User: Which surface does this antibody Fv cover on its target, a bacterial RelE/ParE family toxin from a type II toxin-antitoxin system?

Target: MKIIYKDTFVERFEKQLKYIAKNNPKSARKLKSELLQRIKSIPENPYLFRKSIYFENDSIRDLVHKGYTIVFRIHENQIELFGFIRFQEKPTD

Starting Fv: VH: QVQLQQSAAELARPGASVKMSCKASGYTFTGEEFHWVKQRPGQGLEWIGYISSHNGYKEYNQNFKDKTTLTADKSSSTAYMQLNSLTSEDSAVYYCAREDLISLFEYWGQGTLVTVSA VL: DIVLTQSPASLAVSLGQRATISCRASESLTDDGAYFLNWFQQTPGQPPKLLIYGASILNSGVPARFSGSGSGTDFSLNIHPMEEDDTAMYFCQQYFDDPFTFGGGTKLEIK

Computed backbone of the complex, before any changes:
Amino acid sequence: MKIIYKDTFVERFEKQLKYIAKNNPKSARKLKSELLQRIKSIPENPYLFRKSIYFENDSIRDLVHKGYTIVFRIHENQIELFGFIRFQEKPTD
Amino acid sequence: QVQLQQSAAELARPGASVKMSCKASGYTFTGEEFHWVKQRPGQGLEWIGYISSHNGYKEYNQNFKDKTTLTADKSSSTAYMQLNSLTSEDSAVYYCAREDLISLFEYWGQGTLVTVSA
Amino acid sequence: DIVLTQSPASLAVSLGQRATISCRASESLTDDGAYFLNWFQQTPGQPPKLLIYGASILNSGVPARFSGSGSGTDFSLNIHPMEEDDTAMYFCQQYFDDPFTFGGGTKLEIK
């Protein structure tokens, strides 16, 4: 299965990493590496990830990691990452 | 497609300085970090450090902190490394590698050979 | 600094057989289910080529005969079946903590 990174995911992911990197570049690098490793593992068994809480569609799944949610769509031979959501009850800024 | 073009080989005398470049092109995602790696003939790889082209943040391997100066130019997507107070121990191939948003150490330059001789 | 010890230093493997290269770290390279260990291949006169990142994830365009495994301090690179093009130096690299470090390398040859 091929992983497709949609602009709606890329823009938010980059913005969050740059935000963290302003004050803690090492933490930004660790978060990036952890998320990329989990993203790259999605094709092994994409339906093991929870059904998205944001959409009523069984083919849309959530990857949750350290207060972040990556929303992706399973479509035949593709995994489409299109959402990146930060859980923010108390945002840091 | 994705390319890291490093500057030409350098021949220098002991005590001199050299400055080399690494220019990135062909990237689909923005890249922020340029890493530098030293390899002496017949020896392994040593990580020198990295620089973020976005904000100029840099980290050095302690062993290279007094030997090297890392700089970058975001507008040209180019990173630079200066080697100071050259000795024969600095004769090596120097590689750059660039990270972008979705890749780690996937792309490397062709290397810049530095030869230090009297 | 995190020391990476590769073994063996040199390995000769017959065509079609399995090559196994070990990398042992002086500290755990695991954090929150992620592994901060890469594998590189290098042929003479060429830059390193990323084979495996995150201990087990095959880089794009790398043949499926390459695989990685391990956790904590003990990691392995496997090549099966061995092909002529696999003759090269192989390095593990940790990026868990600064300074990033490499293993001493393993020379892999056809027997």
């Amino acid at each position: 299965m091929k992983i497709i990174y949609k602009d709606t995911f890329v823009e938010r992911f980059e913005k969050q990493l740059k935000y963290i990197a302003k004050n803690n570049p090492k933490s930004a690098r660790k978060l990036k590496s952890e998320l990329l490793q989990r993203i790259k593992s999605i094709p092994e068994n994409p339906y093991l990830f929870r059904k998205s809480i944001y959409f009523e569609n069984d083919s849309i799944r959530d990857l949750v990691h350290k207060g972040y949610t990556i929303v992706f769509r399973i479509h035949e031979n593709q995994i489409e990452l299109f959402g990146f959501i930060r859980f923010q009850e108390k945002p840091t800024d | 497609q994705v390319q890291l073009q490093q500057s030409a080989a350098e021949l220098a005398r002991p005590g001199a300085s050299v400055k080399m470049s690494c220019k990135a092109s062909g990237y689909t995602f923005t890249g922020e970090e340029f890493h530098w790696v030293k390899q002496r003939p017949g020896q392994g790889l040593e990580w020198i450090g990295y620089i973020s082209s976005h904000n100029g943040y840099k980290e050095y391997n302690q062993n290279f902190k007094d030997k090297t100066t890392l700089t970058a130019d975001k507008s040209s997507s180019t990173a630079y490394m200066q080697l100071n107070s050259l000795t024969s121990e600095d004769s090596a191939v120097y590689y750059c590698a660039r990270e972008d948003l979705i890749s780690l150490f996937e792309y490397w330059g062709q290397g810049t050979l530095v030869t230090v001789s009297a | 600094d995190i020391v990476l010890t590769q073994s063996p230093a040199s390995l000769a493997v017959s065509l079609g057989q399995r090559a196994t290269i070990s990398c042992r770290a002086s500290e755990s390279l695991t954090d929150d289910g992620a592994y901060f260990l890469n594998w590189f291949q290098q042929t003479p006169g060429q830059p390193p080529k990323l084979l495996i990142y995150g201990a087990s994830i095959l880089n794009s365009g790398v043949p499926a005969r390459f695989s990685g495994s391990g956790s904590g301090t003990d990691f392995s690179l496997n090549i099966h079946p061995m092909e002529e093009d696999d003759t090269a130096m192989y390095f593990c690299q940790q990026y868990f903590d600064d300074p990033f470090t490499f293993g001493g390398g393993t020379k892999l040859e056809i027997k």

Reply: It covers a mostly helical face running from V10 to K40, rich in lysines, plus nearby Y5 and K66. H: and L: mark the antibody's heavy and light chains, each numbered sequentially, and target residues have no prefix. All structures and binding changes here come from computer prediction, with nothing measured in a lab.

User: What does the first round, L:D32N in CDR-L1, do?

Reply: L:D32 forms a salt bridge with K66 but sits near the like-charged E34. The mutation is expected to leave affinity about unchanged, so the parent sequence, the best design so far, stays. Asparagine still touches K66 and hydrogen bonds to E34, so relief from repulsion may offset the lost bridge.

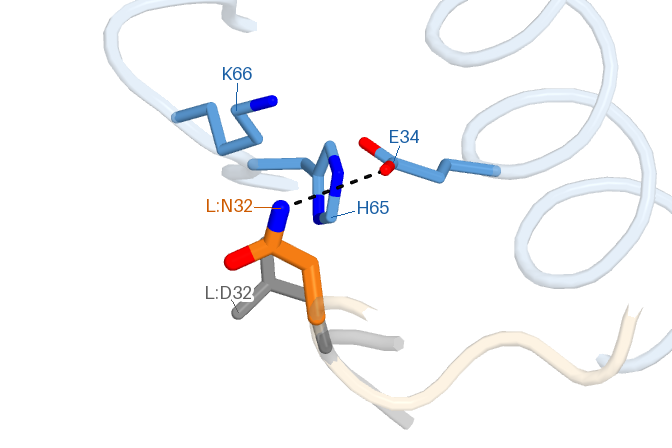
L:D32N near E34, H65 and K66, with the old side chain gray, the new one orange and target residues blue. Throughout, dashed lines are the polar contacts of just the one model drawn; the text counts only contacts that most of the models share.

User: And L:Y35N, in the same loop?

Reply: L:Y35 makes a backbone hydrogen bond with Q37. The variant is predicted to bind worse and is dropped. That bond survives, while L:Y53 loses touch with Q37. The ring may support its neighbors, but the contacts give no clear explanation.

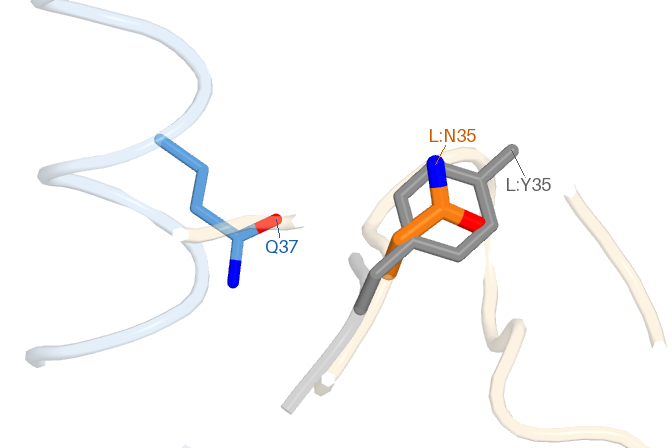
L:Y35N beside Q37.

User: What about L:F36Y next door?

Reply: L:F36 rests against K30, S33 and E34. Adding a hydroxyl is expected to reduce affinity greatly, so phenylalanine stays. Tyrosine keeps only S33, and H:L104 and L:Y53 lose contacts too. The site probably lacks room for an extra polar group.

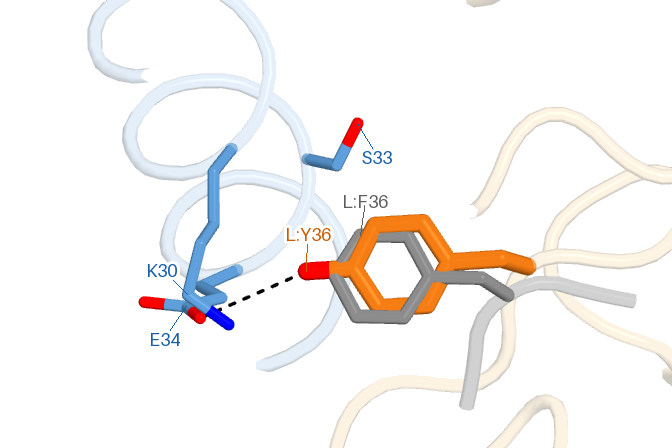
L:F36Y with K30, S33 and E34.

User: How do H:H54F, L:D31E and L:F96Y fare together?

Reply: H:H54 in CDR-H2 touches K18, L:D31 lies near the like-charged E34, and L:F96 in CDR-L3 has no stable contact. This combination is predicted to bind better and becomes the parent sequence. H:F54 keeps K18, and L:Y96 meets K30. L:E31, though still near E34, forms a salt bridge with K30, plausibly through its longer reach. No single mutation can take the credit.

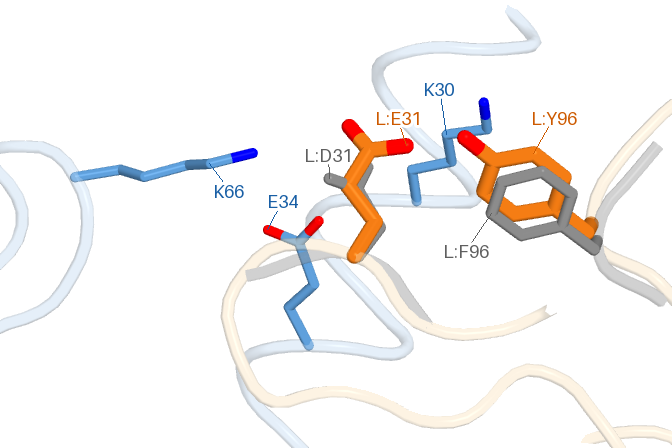
L:D31E and L:F96Y near K30, E34 and K66.

User: Next come H:F54W, L:D32Y and, in CDR-H3, H:L101Y.

Reply: H:F54 touches K18, L:D32 pairs with K66, and H:L101 nestles against V10, F13 and E14. A large reduction in affinity is expected, and the set is discarded. H:W54 retains K18, L:Y32 touches K66 without a salt bridge, and H:Y101 only grazes F13, K32 and L36. Poor fit in the leucine's hydrophobic site is a plausible cause, though this round cannot isolate it.

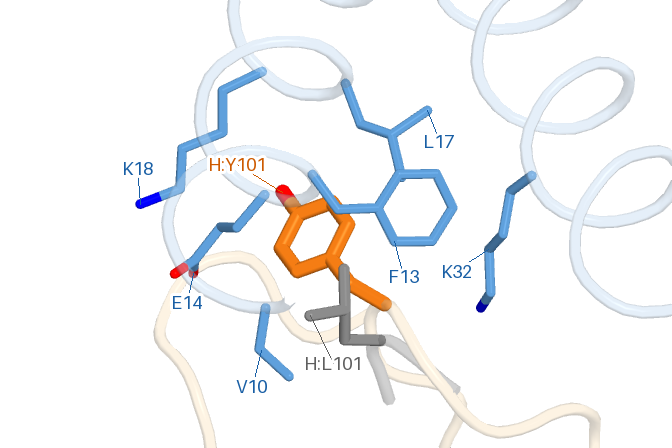
H:L101Y among V10, F13, E14, L17, K18 and K32.

User: What happens with H:G31Y in CDR-H1?

Reply: The glycine has no lasting target contact. Tyrosine is expected to enhance affinity and joins the parent sequence. It makes a backbone hydrogen bond with E14 and lies against E14, L17, K18 and K32, while H:F54 gains A21. The ring likely fills vacant space, covering the leucine and the nonpolar stems of charged side chains.

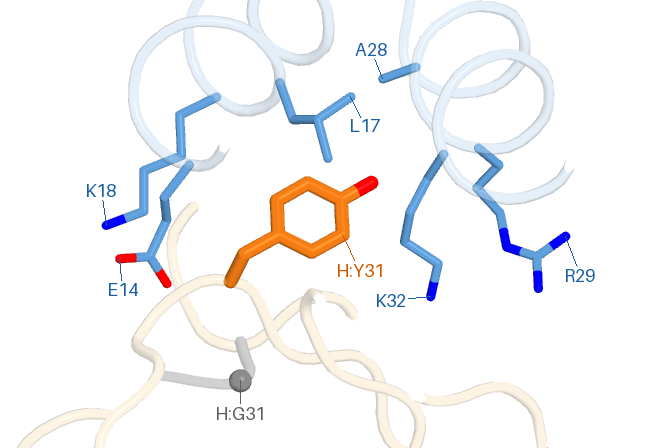
H:G31Y with E14, L17, K18, A28, R29 and K32.

User: And H:L101R?

Reply: This replaces the leucine touching V10, F13 and E14. The variant is predicted to bind far worse, so leucine remains. Arginine holds only V10, H:I102 loses Y5, and H:E99 loses a salt bridge with R29. Together with the tyrosine variant, this suggests the site prefers a compact nonpolar side chain.

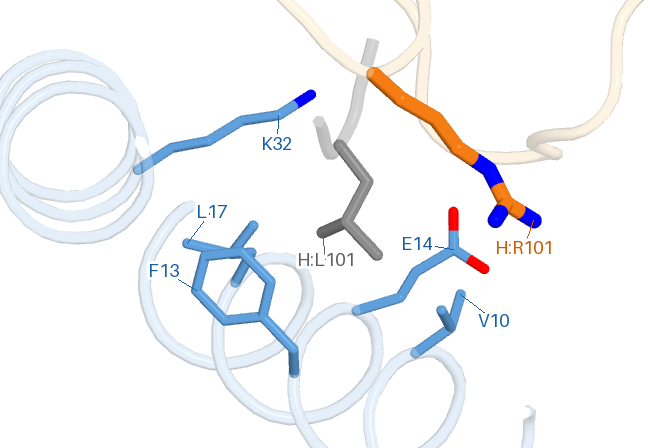
H:L101R among V10, F13, E14, L17 and K32.

User: How about H:Y57E in CDR-H2?

Reply: H:Y57 leans on P25. Predicted affinity stays about level, and the parent sequence stands. Glutamate finds no consistent partner, despite nearby lysines, so the proline contact appears to contribute little.

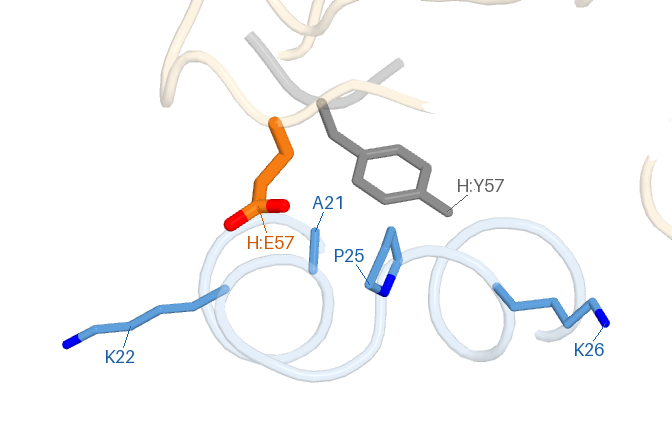
H:Y57E near A21, K22, P25 and K26.

User: What does L:G54S do in CDR-L2?

Reply: The glycine just brushes Q37. Serine is predicted to bind about equally well and is not adopted. It hydrogen bonds to Q37 while L:Y95 loses its own bond to that residue, so one donor may simply replace another.

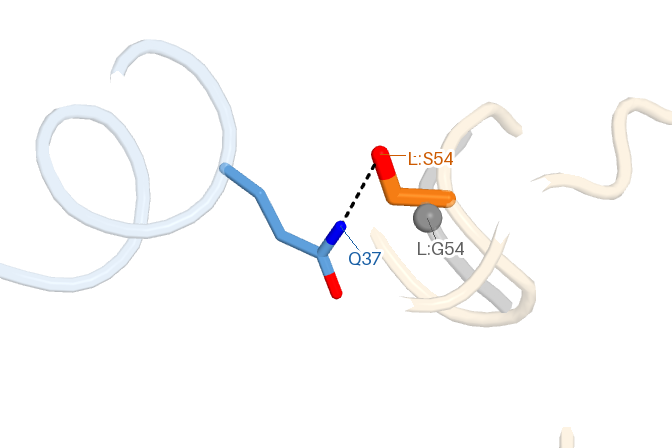
L:G54S beside Q37.

User: Back on the heavy chain, what about H:F54Y?

Reply: H:F54 now contacts K18 and A21. No real change in affinity is expected, and phenylalanine is kept. Tyrosine retains K18 but loses A21, and its hydroxyl gains no hydrogen bond to the target, so it seems to add nothing useful.

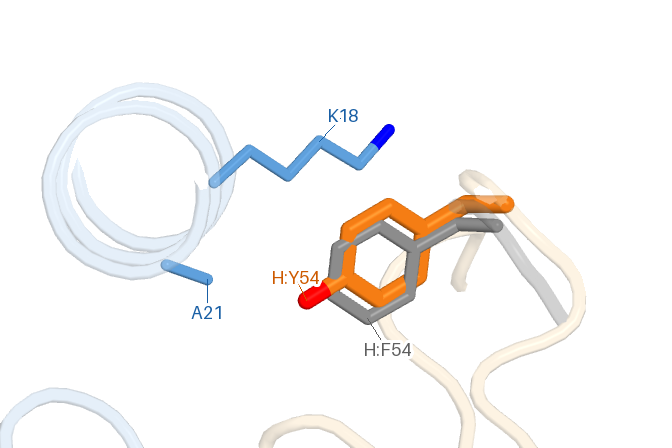
H:F54Y with K18 and A21.

User: Now take H:Y31M, H:Y50L and H:I102L together.

Reply: H:Y31 covers E14, L17, K18 and K32, H:Y50 in CDR-H2 touches R29, and H:I102 in CDR-H3 touches Y5. The trio is predicted to bind much like the parent sequence, which stays. H:M31 keeps only L17 and the backbone bond with E14, H:L50 loses R29, and H:L102 adds F13. Gains and losses may be cancelling.

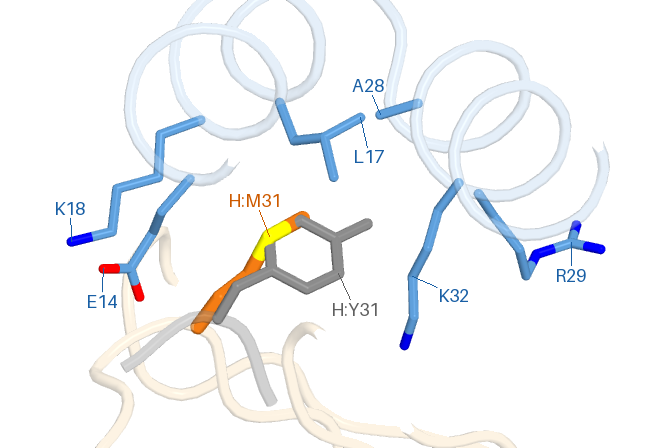
H:Y31M with E14, L17, K18, A28, R29 and K32.

User: And H:F54W with H:I102M and L:Y96A?

Reply: The old residues contact K18 and A21, Y5, and K30, respectively. Expected affinity hardly moves, so none is carried forward. H:W54 keeps both partners, H:M102 reaches Y5, F13 and L36, and L:A96 scarcely meets K30. Wider hydrophobic contact could be balancing the lost ring, but the effects cannot be separated.

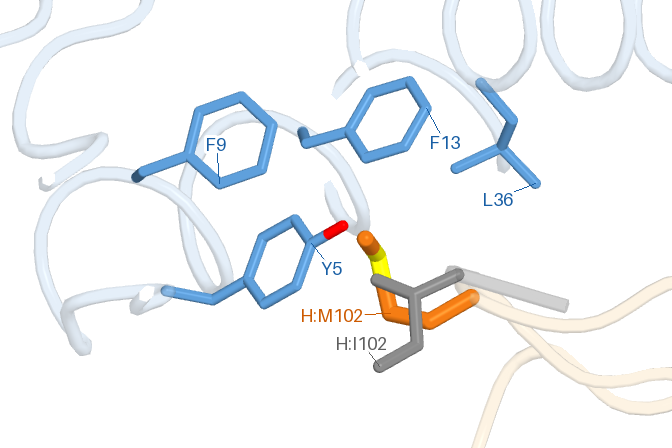
H:I102M near Y5, F9, F13 and L36.

User: What does H:I102L do alone?

Reply: The isoleucine touches just Y5. Leucine is predicted to bind better and enters the parent sequence. It keeps Y5 and adds F13, probably because branching farther from the backbone suits this aromatic patch. That suggests H:Y31M and H:Y50L, taken together, offset its benefit earlier.

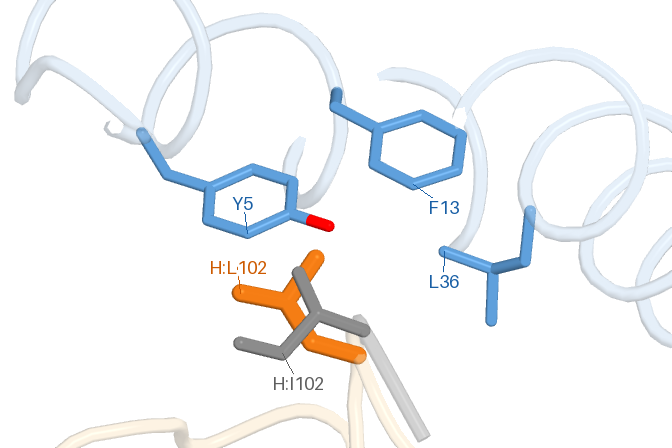
H:I102L with Y5, F13 and L36.

User: What about H:F29D, L:Y35V and L:G54E?

Reply: H:F29 in CDR-H1 touches V10, L:Y35 has its backbone bond with Q37, and L:G54 lies at the edge of Q37. These mutations are expected to reduce affinity sharply and are left behind. The complex cannot be placed reliably, so new contacts are unknown. Losing two aromatic rings while adding two charges may disrupt the loops, but no one mutation can be blamed.

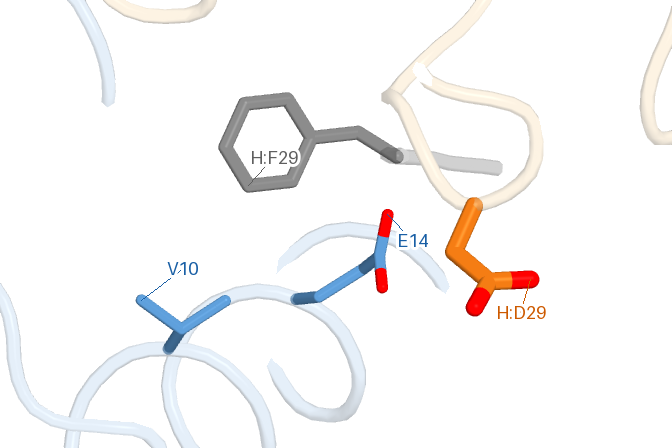
H:F29D near V10 and E14, with the variant laid onto the parent sequence's pose.

User: And L:G54L by itself?

Reply: The glycine again has only marginal contact with Q37. Leucine is predicted to bind neither better nor worse, so glycine stays. It reaches S33, L36 and Q37, with a backbone bond to Q37, but H:L104 loses S33 and L:Y53 loses K40. As with serine, contacts seem to be traded between neighbors.

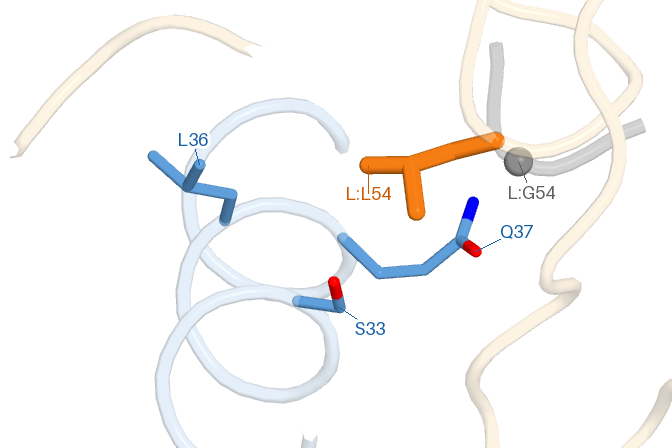
L:G54L with S33, L36 and Q37.

User: What if L:Y96F restores the starting residue?

Reply: L:Y96 lies against K30. The reversal is expected to leave affinity much as it is, and tyrosine is retained. Phenylalanine now touches K30 too, so the hydroxyl looks dispensable. The earlier three-mutation gain may therefore owe more to H:H54F, L:D31E or both.

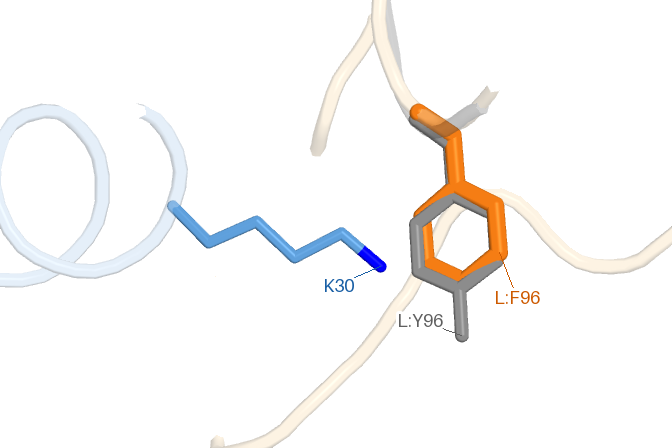
L:Y96F beside K30.

User: How does L:D32A fare?

Reply: It removes the aspartate that pairs with K66 and sits near E34. Predicted binding is about the same, leaving the parent sequence in place. Alanine only skims E34, H65 and K66. As with asparagine, attraction and repulsion disappear together, which may explain the even result.

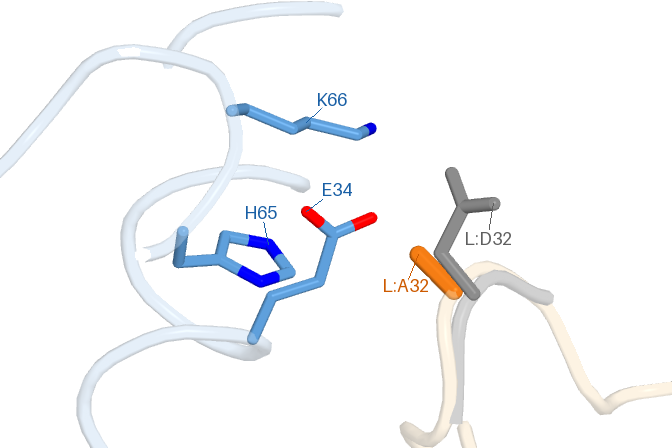
L:D32A near E34, H65 and K66.

User: Which design is best overall?

Reply: The one carrying H:G31Y, H:H54F, H:I102L, L:D31E and L:F96Y. It is predicted to bind far better than the starting Fv, with a confidently modelled interface.

Final Fv: VH: QVQLQQSAAELARPGASVKMSCKASGYTFTYEEFHWVKQRPGQGLEWIGYISSFNGYKEYNQNFKDKTTLTADKSSSTAYMQLNSLTSEDSAVYYCAREDLLSLFEYWGQGTLVTVSA VL: DIVLTQSPASLAVSLGQRATISCRASESLTEDGAYFLNWFQQTPGQPPKLLIYGASILNSGVPARFSGSGSGTDFSLNIHPMEEDDTAMYFCQQYYDDPFTFGGGTKLEIK

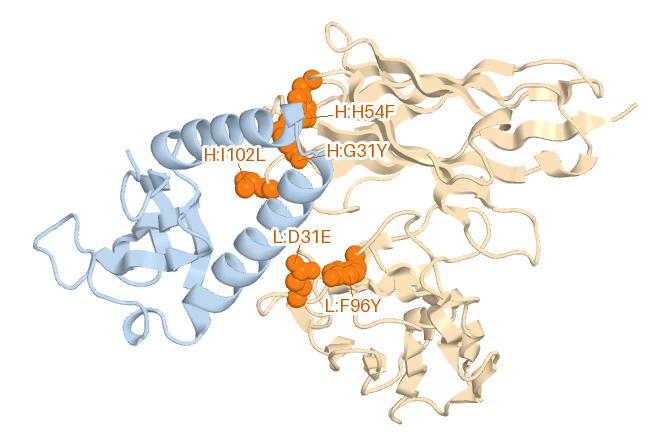
The final complex, with the target pale blue, the binder pale orange and side chains that differ from the start as orange spheres.

User: So what does this target want from a binder?

Reply: The predictions favor well-fitted nonpolar side chains at its hydrophobic patch: leucine at H:101 against V10 and F13, and leucine at H:102 against Y5 and F13. They also favor tyrosine at H:31 across E14, L17 and K18, phenylalanine at L:36 against K30 and S33, and tyrosine over asparagine at L:35.

Around these, the modelled interface pairs acids with the basic helix: H:E33 and H:E99 with R29, L:D98 with K26, and L:E31 with K30, though none is tested alone. An aromatic ring at H:54 suits K18, while H:57, L:32 and L:96 tolerate some substitution, and L:54 accepts serine or leucine without gain.

The predictions argue against arginine, and probably tyrosine, at H:101, against a hydroxyl on the L:36 ring, and against combining H:F29D, L:Y35V and L:G54E. They also give little reason to add a contact that merely displaces a neighbor's.